User: The target is outer membrane lipoprotein Omp16 from Algibacter lectus.

Target sequence: MDTDGKPIAFVETDSDGNYDINIDRDTDYKLQVTKDGYIEDSRDITSKNIDKNVSTITEDFVLNKIQEPTPTVEPYPIVELAPIYFDFDKSTIRDQDTDGLNRIVDLMLNTYPEMAIEIESHTDSRGPAEYNKRLSVKRAKSTYNYLIEHGVNKDRIVSFKGLGEEQLVNECDGSIKCSKAQHELNRRTQFIVSKIK

Starting nanobody, numbered sequentially along the chain: EVQLVESGGGLVQAGGSLRLFCAASGFTLDDSMVAWLRQAPGKRREWVALISVEGDTLYADSVKDRFTISRDNAKNTVSLQMNSLKPEDTAIYFCARFSEDSGPLWGQGTQVTVSS

All structures and outcomes here are computed, and none has been confirmed by experiment.

What happens to predicted binding if we go with E54D in the nanobody?

Expert: It is roughly unchanged. This CDR2 replacement keeps the negative charge on a shorter side chain. Neither version settles into a reliable pose, so there are no contacts to compare. The starting design remains the running best.

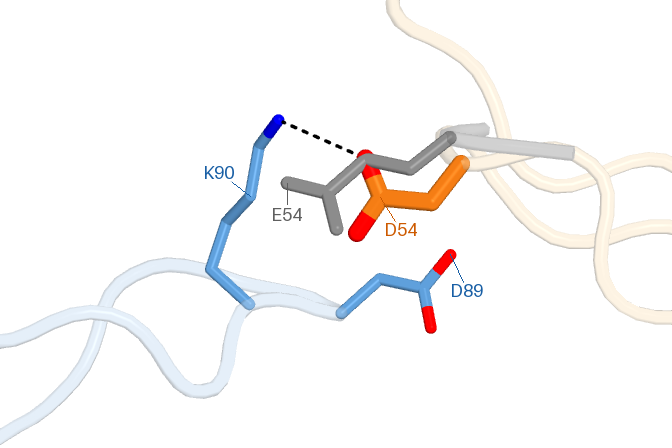
E54D near target D89 and K90, with the old side chain gray, the new one orange and target residues blue. Each close-up shows one of several predicted models, with close polar atoms joined by dashes; the text follows the consensus of the predictions, so the two can differ.

User: Evaluate the effect of L50Y on predicted affinity.

Expert: Predicted affinity decreases. A CDR2 leucine becomes a larger aromatic residue with a hydroxyl, but the placement is too uncertain to say whether size or polarity matters.

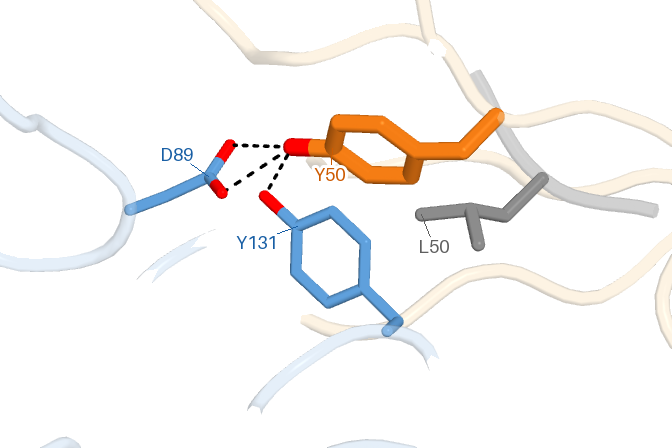
L50Y with target D89 and Y131.

User: Is predicted binding preserved, improved or reduced following Y59F?

Expert: Preserved. Removing the hydroxyl from this CDR2 ring leaves the pose unresolved, and the replacement is not kept.

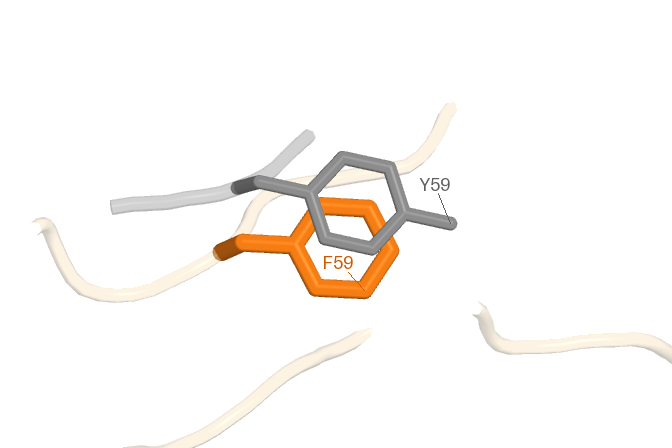
Y59F, with no target residue close enough to draw.

User: What happens if we go with S52H and D101E?

Expert: Predicted binding gets weaker. CDR2 gains an imidazole ring and a CDR3 acid grows longer, with no dependable contacts to separate their effects.

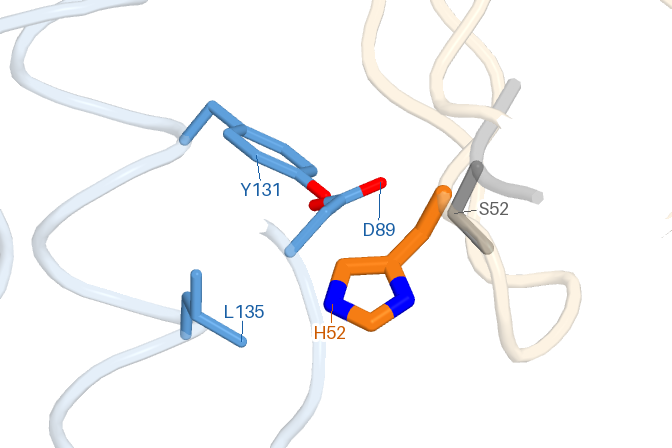
S52H with target D89, Y131 and L135.

User: Evaluate L50F, S52T, E54R and E100L together.

Expert: Modelled affinity decreases. The candidate adds bulk and reverses a charge in CDR2, and makes a CDR3 acid hydrophobic. How it sits on the target is unclear, so the cause is too.

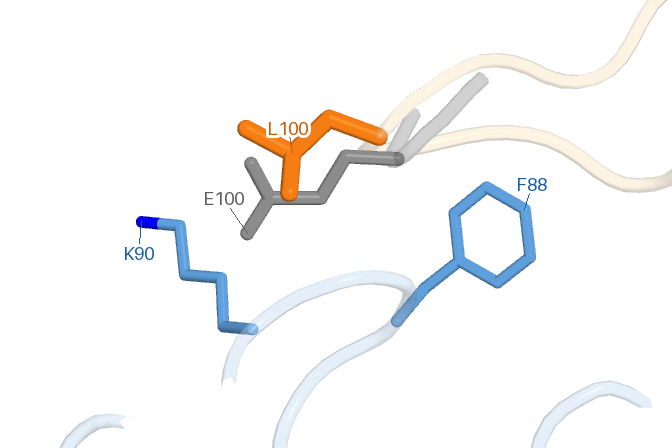
E100L with target F88 and K90, the old binder laid onto the new pose.

User: Is binding preserved, improved or reduced following L58Q and E100L?

Expert: Reduced, in the prediction. CDR2 position 58 turns polar while CDR3 position 100 again loses its charge. Both candidates carrying E100L fare worse, but neither isolates it or gives a trustworthy pose.

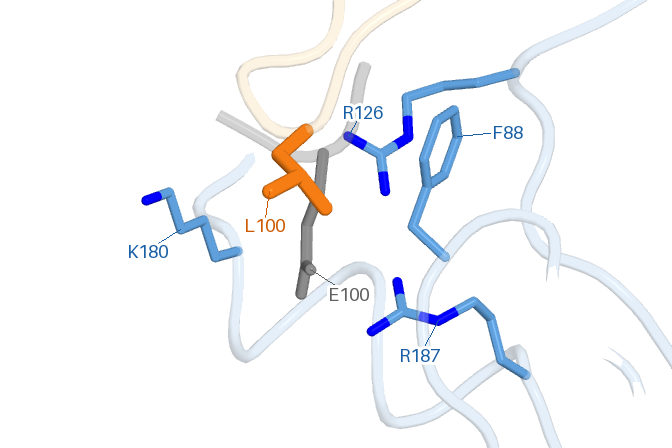
E100L with target F88, R126, K180 and R187.

User: What happens with V53Y, L58N, S99Y and S102Q?

Expert: Binding is expected to weaken. CDR2 and CDR3 each gain a tyrosine and an amide, groups that can hydrogen bond, yet no defined interface emerges.

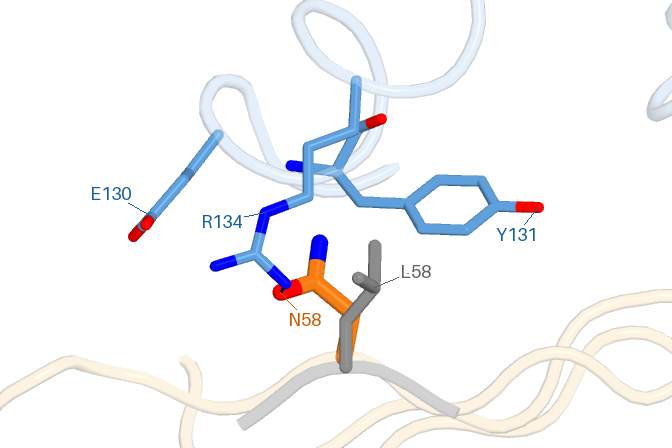
L58N with target E130, Y131 and R134.

User: Evaluate the combination of M33V, S52H, V53S and E100Y.

Expert: Predicted affinity decreases. Side chains shrink at 33 in CDR1 and 53 in CDR2, while rings appear at 52 and 100. No reliable contacts explain the loss.

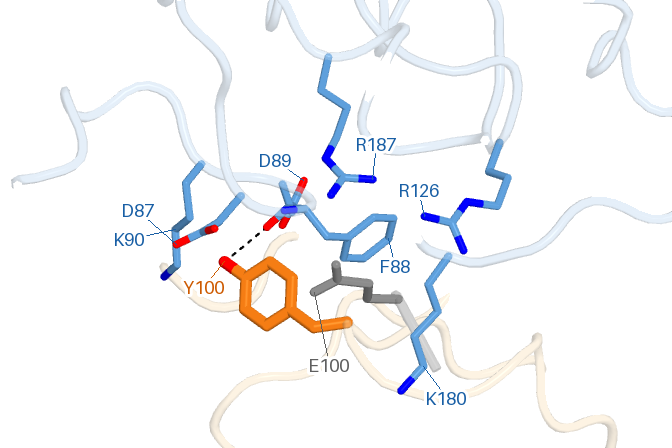
E100Y with nearby target residues including F88, R126, K180 and R187.

User: Is binding preserved, improved or reduced following L50I, S52T, L58Y and D101A?

Expert: Reduced, as modelled. CDR2 gains two beta-branched residues and an aromatic ring, and CDR3 loses an acid. The orientation on the target stays uncertain.

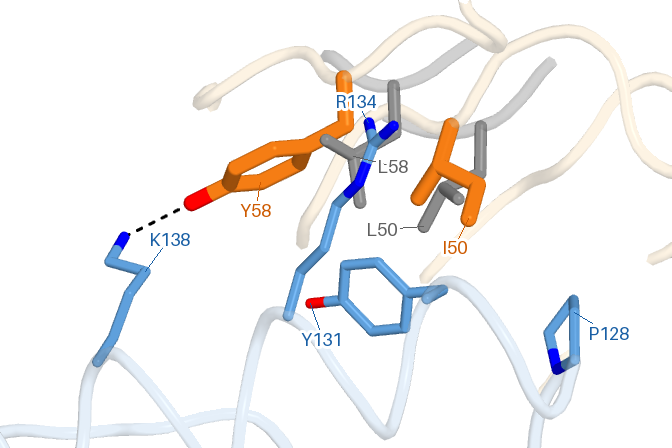
L58Y and L50I with target P128, Y131, R134 and K138.

User: What happens if we go with D56S, Y59G, E100R and S102G?

Expert: Predicted binding gets weaker. The net charge shifts toward positive, and glycines may loosen CDR2 and CDR3, though without a firm pose neither explanation can be checked.

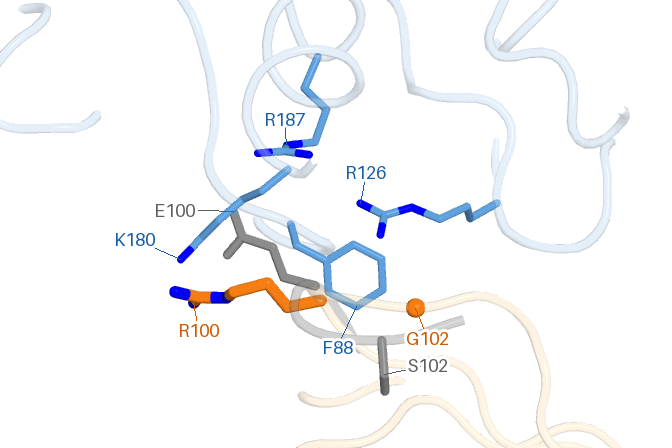
E100R and S102G with target F88, R126, K180 and R187.

User: Evaluate the effect of D56T and F98R.

Expert: Computed affinity decreases. CDR2 loses an acid and a CDR3 aromatic becomes positively charged, again without a settled pose. The starting design is still the running best.

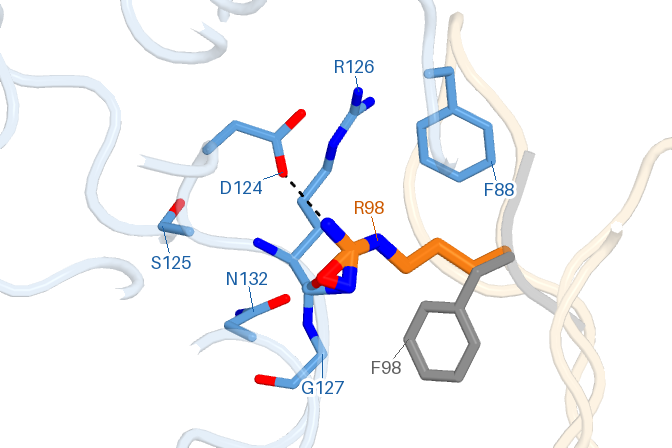
F98R with nearby target residues including F88, R126 and G127.

User: Is binding preserved, improved or reduced following F98Y and E100D?

Expert: Improved, in the prediction, and the nanobody now takes a well-defined pose. In CDR3, D100 forms salt bridges with target loop residues R126 and R187 and packs against target F88 and K180. Y98 only grazes that same F88.

A carboxylate suits this basic patch, and aspartate's shorter reach may place it better than glutamate's. The replacements arrive together, however, so neither earns sole credit. Both enter the running best.

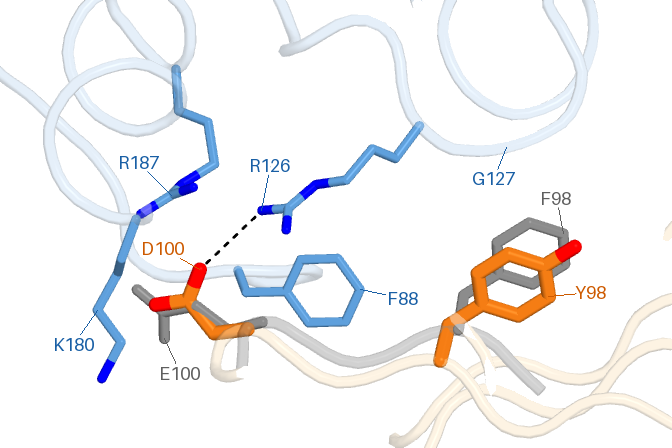
E100D and F98Y with target F88, R126, G127, K180 and R187.

User: What happens if we now go with S52T and D100E?

Expert: Predicted binding gets much weaker, and the defined pose is lost. In the running best, S52 in CDR2 rests against target Y131, while D100 pairs with the target's two arginines. An extra methyl at 52 or a longer acid at 100 could disturb that fit. Y98 is still present, so it does not secure the pose in this combination.

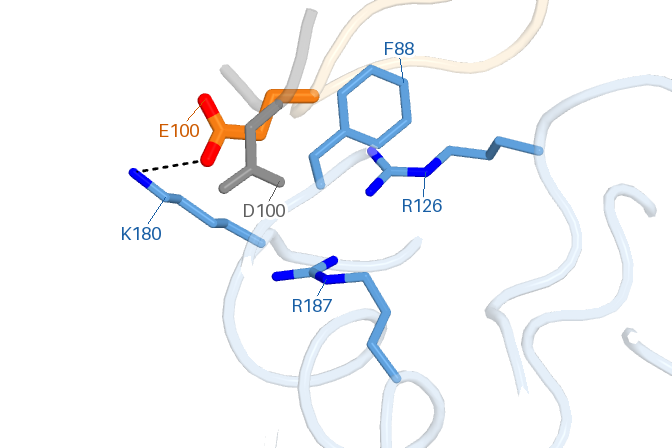
D100E with target F88, R126, K180 and R187.

User: Evaluate the effect of T57E.

Expert: There is no discernible effect on predicted affinity. This CDR2 position hydrogen bonds to target R134 through the backbone both before and after, which may explain why the side chain matters little. The new acid gains no salt bridge and is not kept.

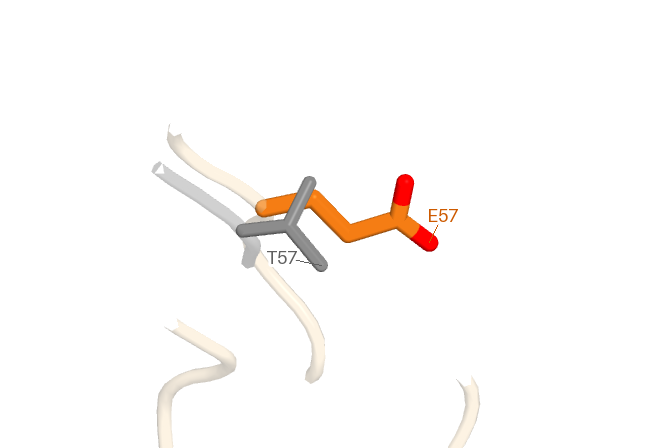
T57E, with no target residue close enough to draw.

User: Is binding preserved, improved or reduced following V53T?

Expert: Improved, as modelled. V53 in CDR2 already packs against target loop residue D89 and makes a backbone hydrogen bond to it. Threonine keeps both and adds another hydrogen bond to D89. It has nearly valine's shape, with a hydroxyl in place of one methyl, so it plausibly gains a polar partner without upsetting the fit. This single replacement joins the running best.

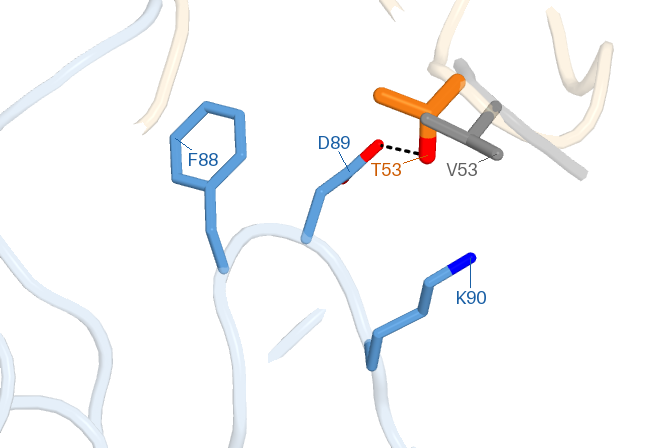
V53T with target F88, D89 and K90.

User: What happens if we go with E54D and D100E?

Expert: Predicted binding gets weaker. Binder position 54 forms a salt bridge with target K90 with either acid. E100 retains the packing on target F88 and K180 and the backbone hydrogen bond to target R126, but loses D100's salt bridges to R126 and R187. That points to the longer acid at 100 as the likelier cause, although it is not tested alone. Neither replacement is kept.

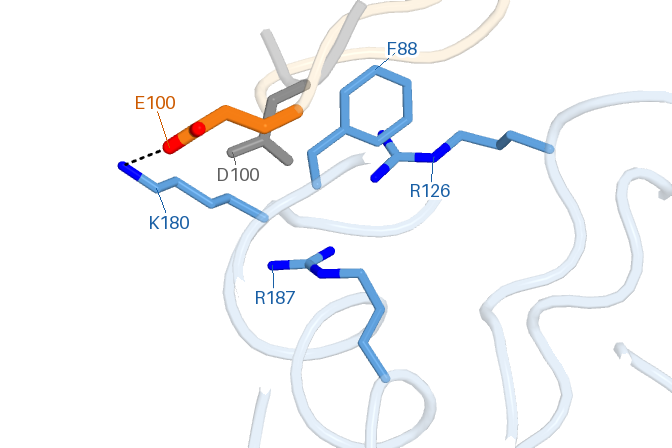
D100E with target F88, R126, K180 and R187.

User: Evaluate M33I, E54D, T57P and L58V together.

Expert: Predicted affinity increases greatly. In CDR1, M33 packs on target D89 and Y131, whereas I33 packs on D89 and F88. In CDR2, D54 keeps the salt bridge with target K90. T57 only brushes target R134 in the running best, and P57 has no lasting contact. L58 lies against target helix residues E130, Y131 and R134, while the smaller V58 touches just Y131.

Other contacts shift too. Binder W47 now packs on target R134, binder Y59 makes a backbone hydrogen bond to that arginine, and binder T53 reaches target F88. Binder S52 leaves target Y131, and binder D56 loses a salt bridge with target K138.

Compact branched side chains and a stiffening proline may let the nanobody seat itself better, but the gain belongs to the set. All four enter the running best.

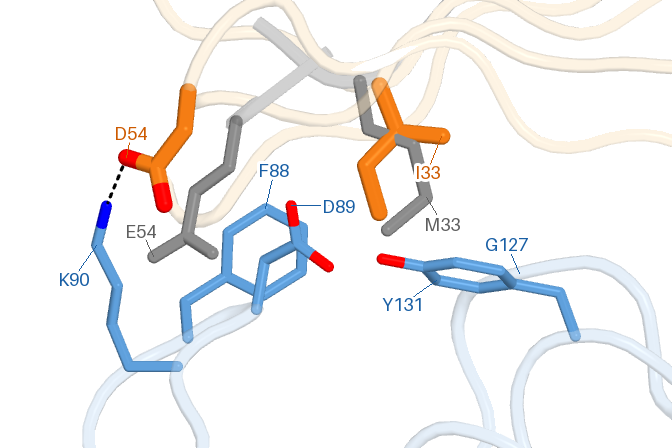
M33I and E54D with target F88, D89, K90, G127 and Y131.

User: Is binding preserved, improved or reduced following S102A?

Expert: Preserved, in the prediction. Neither serine nor alanine at this CDR3 position makes a stable contact with the target, so the hydroxyl seems dispensable. The running best stays as it is.

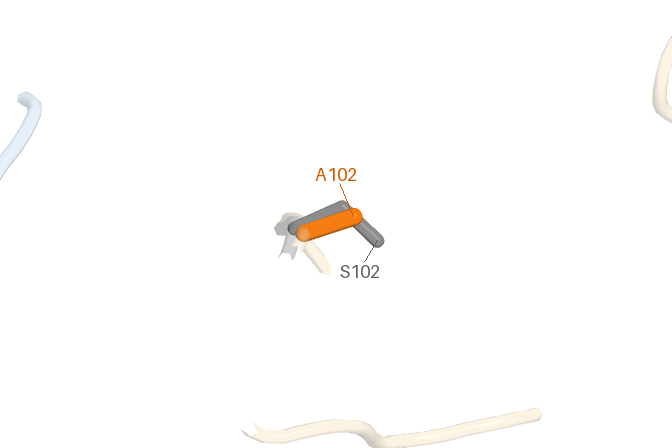
S102A, with no target residue close enough to draw.

User: Which design is best overall, and what does this target want from a binder?

Expert: The best carries M33I, V53T, E54D, T57P, L58V, F98Y and E100D. Its predicted binding is far better than the starting design's, with a confidently modelled interface.

Final sequence: EVQLVESGGGLVQAGGSLRLFCAASGFTLDDSIVAWLRQAPGKRREWVALISTDGDPVYADSVKDRFTISRDNAKNTVSLQMNSLKPEDTAIYFCARYSDDSGPLWGQGTQVTVSS

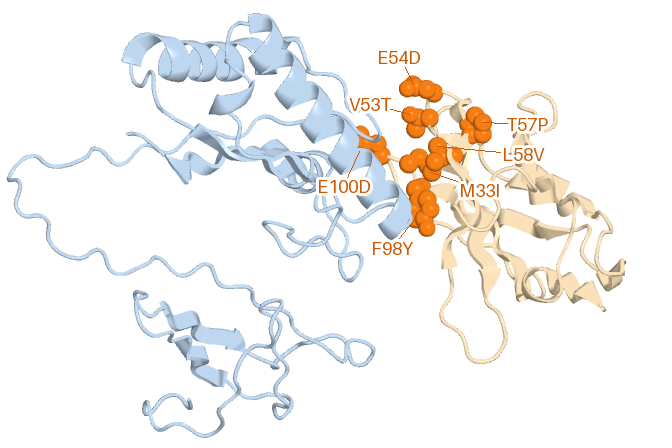
The final complex, with the target pale blue, the binder pale orange and side chains that differ from the start as orange spheres.

The predictions favor an acidic CDR3 facing the target's basic patch. In the final model, binder D100 forms a salt bridge with target R126 and packs on F88 and K180, though its earlier bridge to R187 is absent. Binder D101 pairs with target K180, and S99 makes a backbone hydrogen bond to target R126. The aromatic Y98 lies along the target loop from R126 to P128.

At the target's F88 to K90 loop, they favor a branched hydrophobic residue at binder position 33, a small hydrogen-bonding threonine at 53 and an acid at 54. Only the threonine's benefit is shown in isolation.

Around target P128 and the helix bearing E130, Y131 and R134, hydrophobic binder residues W47, L50 and V58 provide the packing. Binder Y59 and D61 engage R134 through a backbone hydrogen bond and a salt bridge, respectively, although D61 also sits near the like-charged target E130. Binder positions 57 and 102 make no persistent contact.

The predictions argue against tyrosine at 50, at least in the starting design. They also suggest avoiding a longer acid at 100, or a hydrophobic, aromatic or positive residue there, though each of those is seen only alongside other replacements.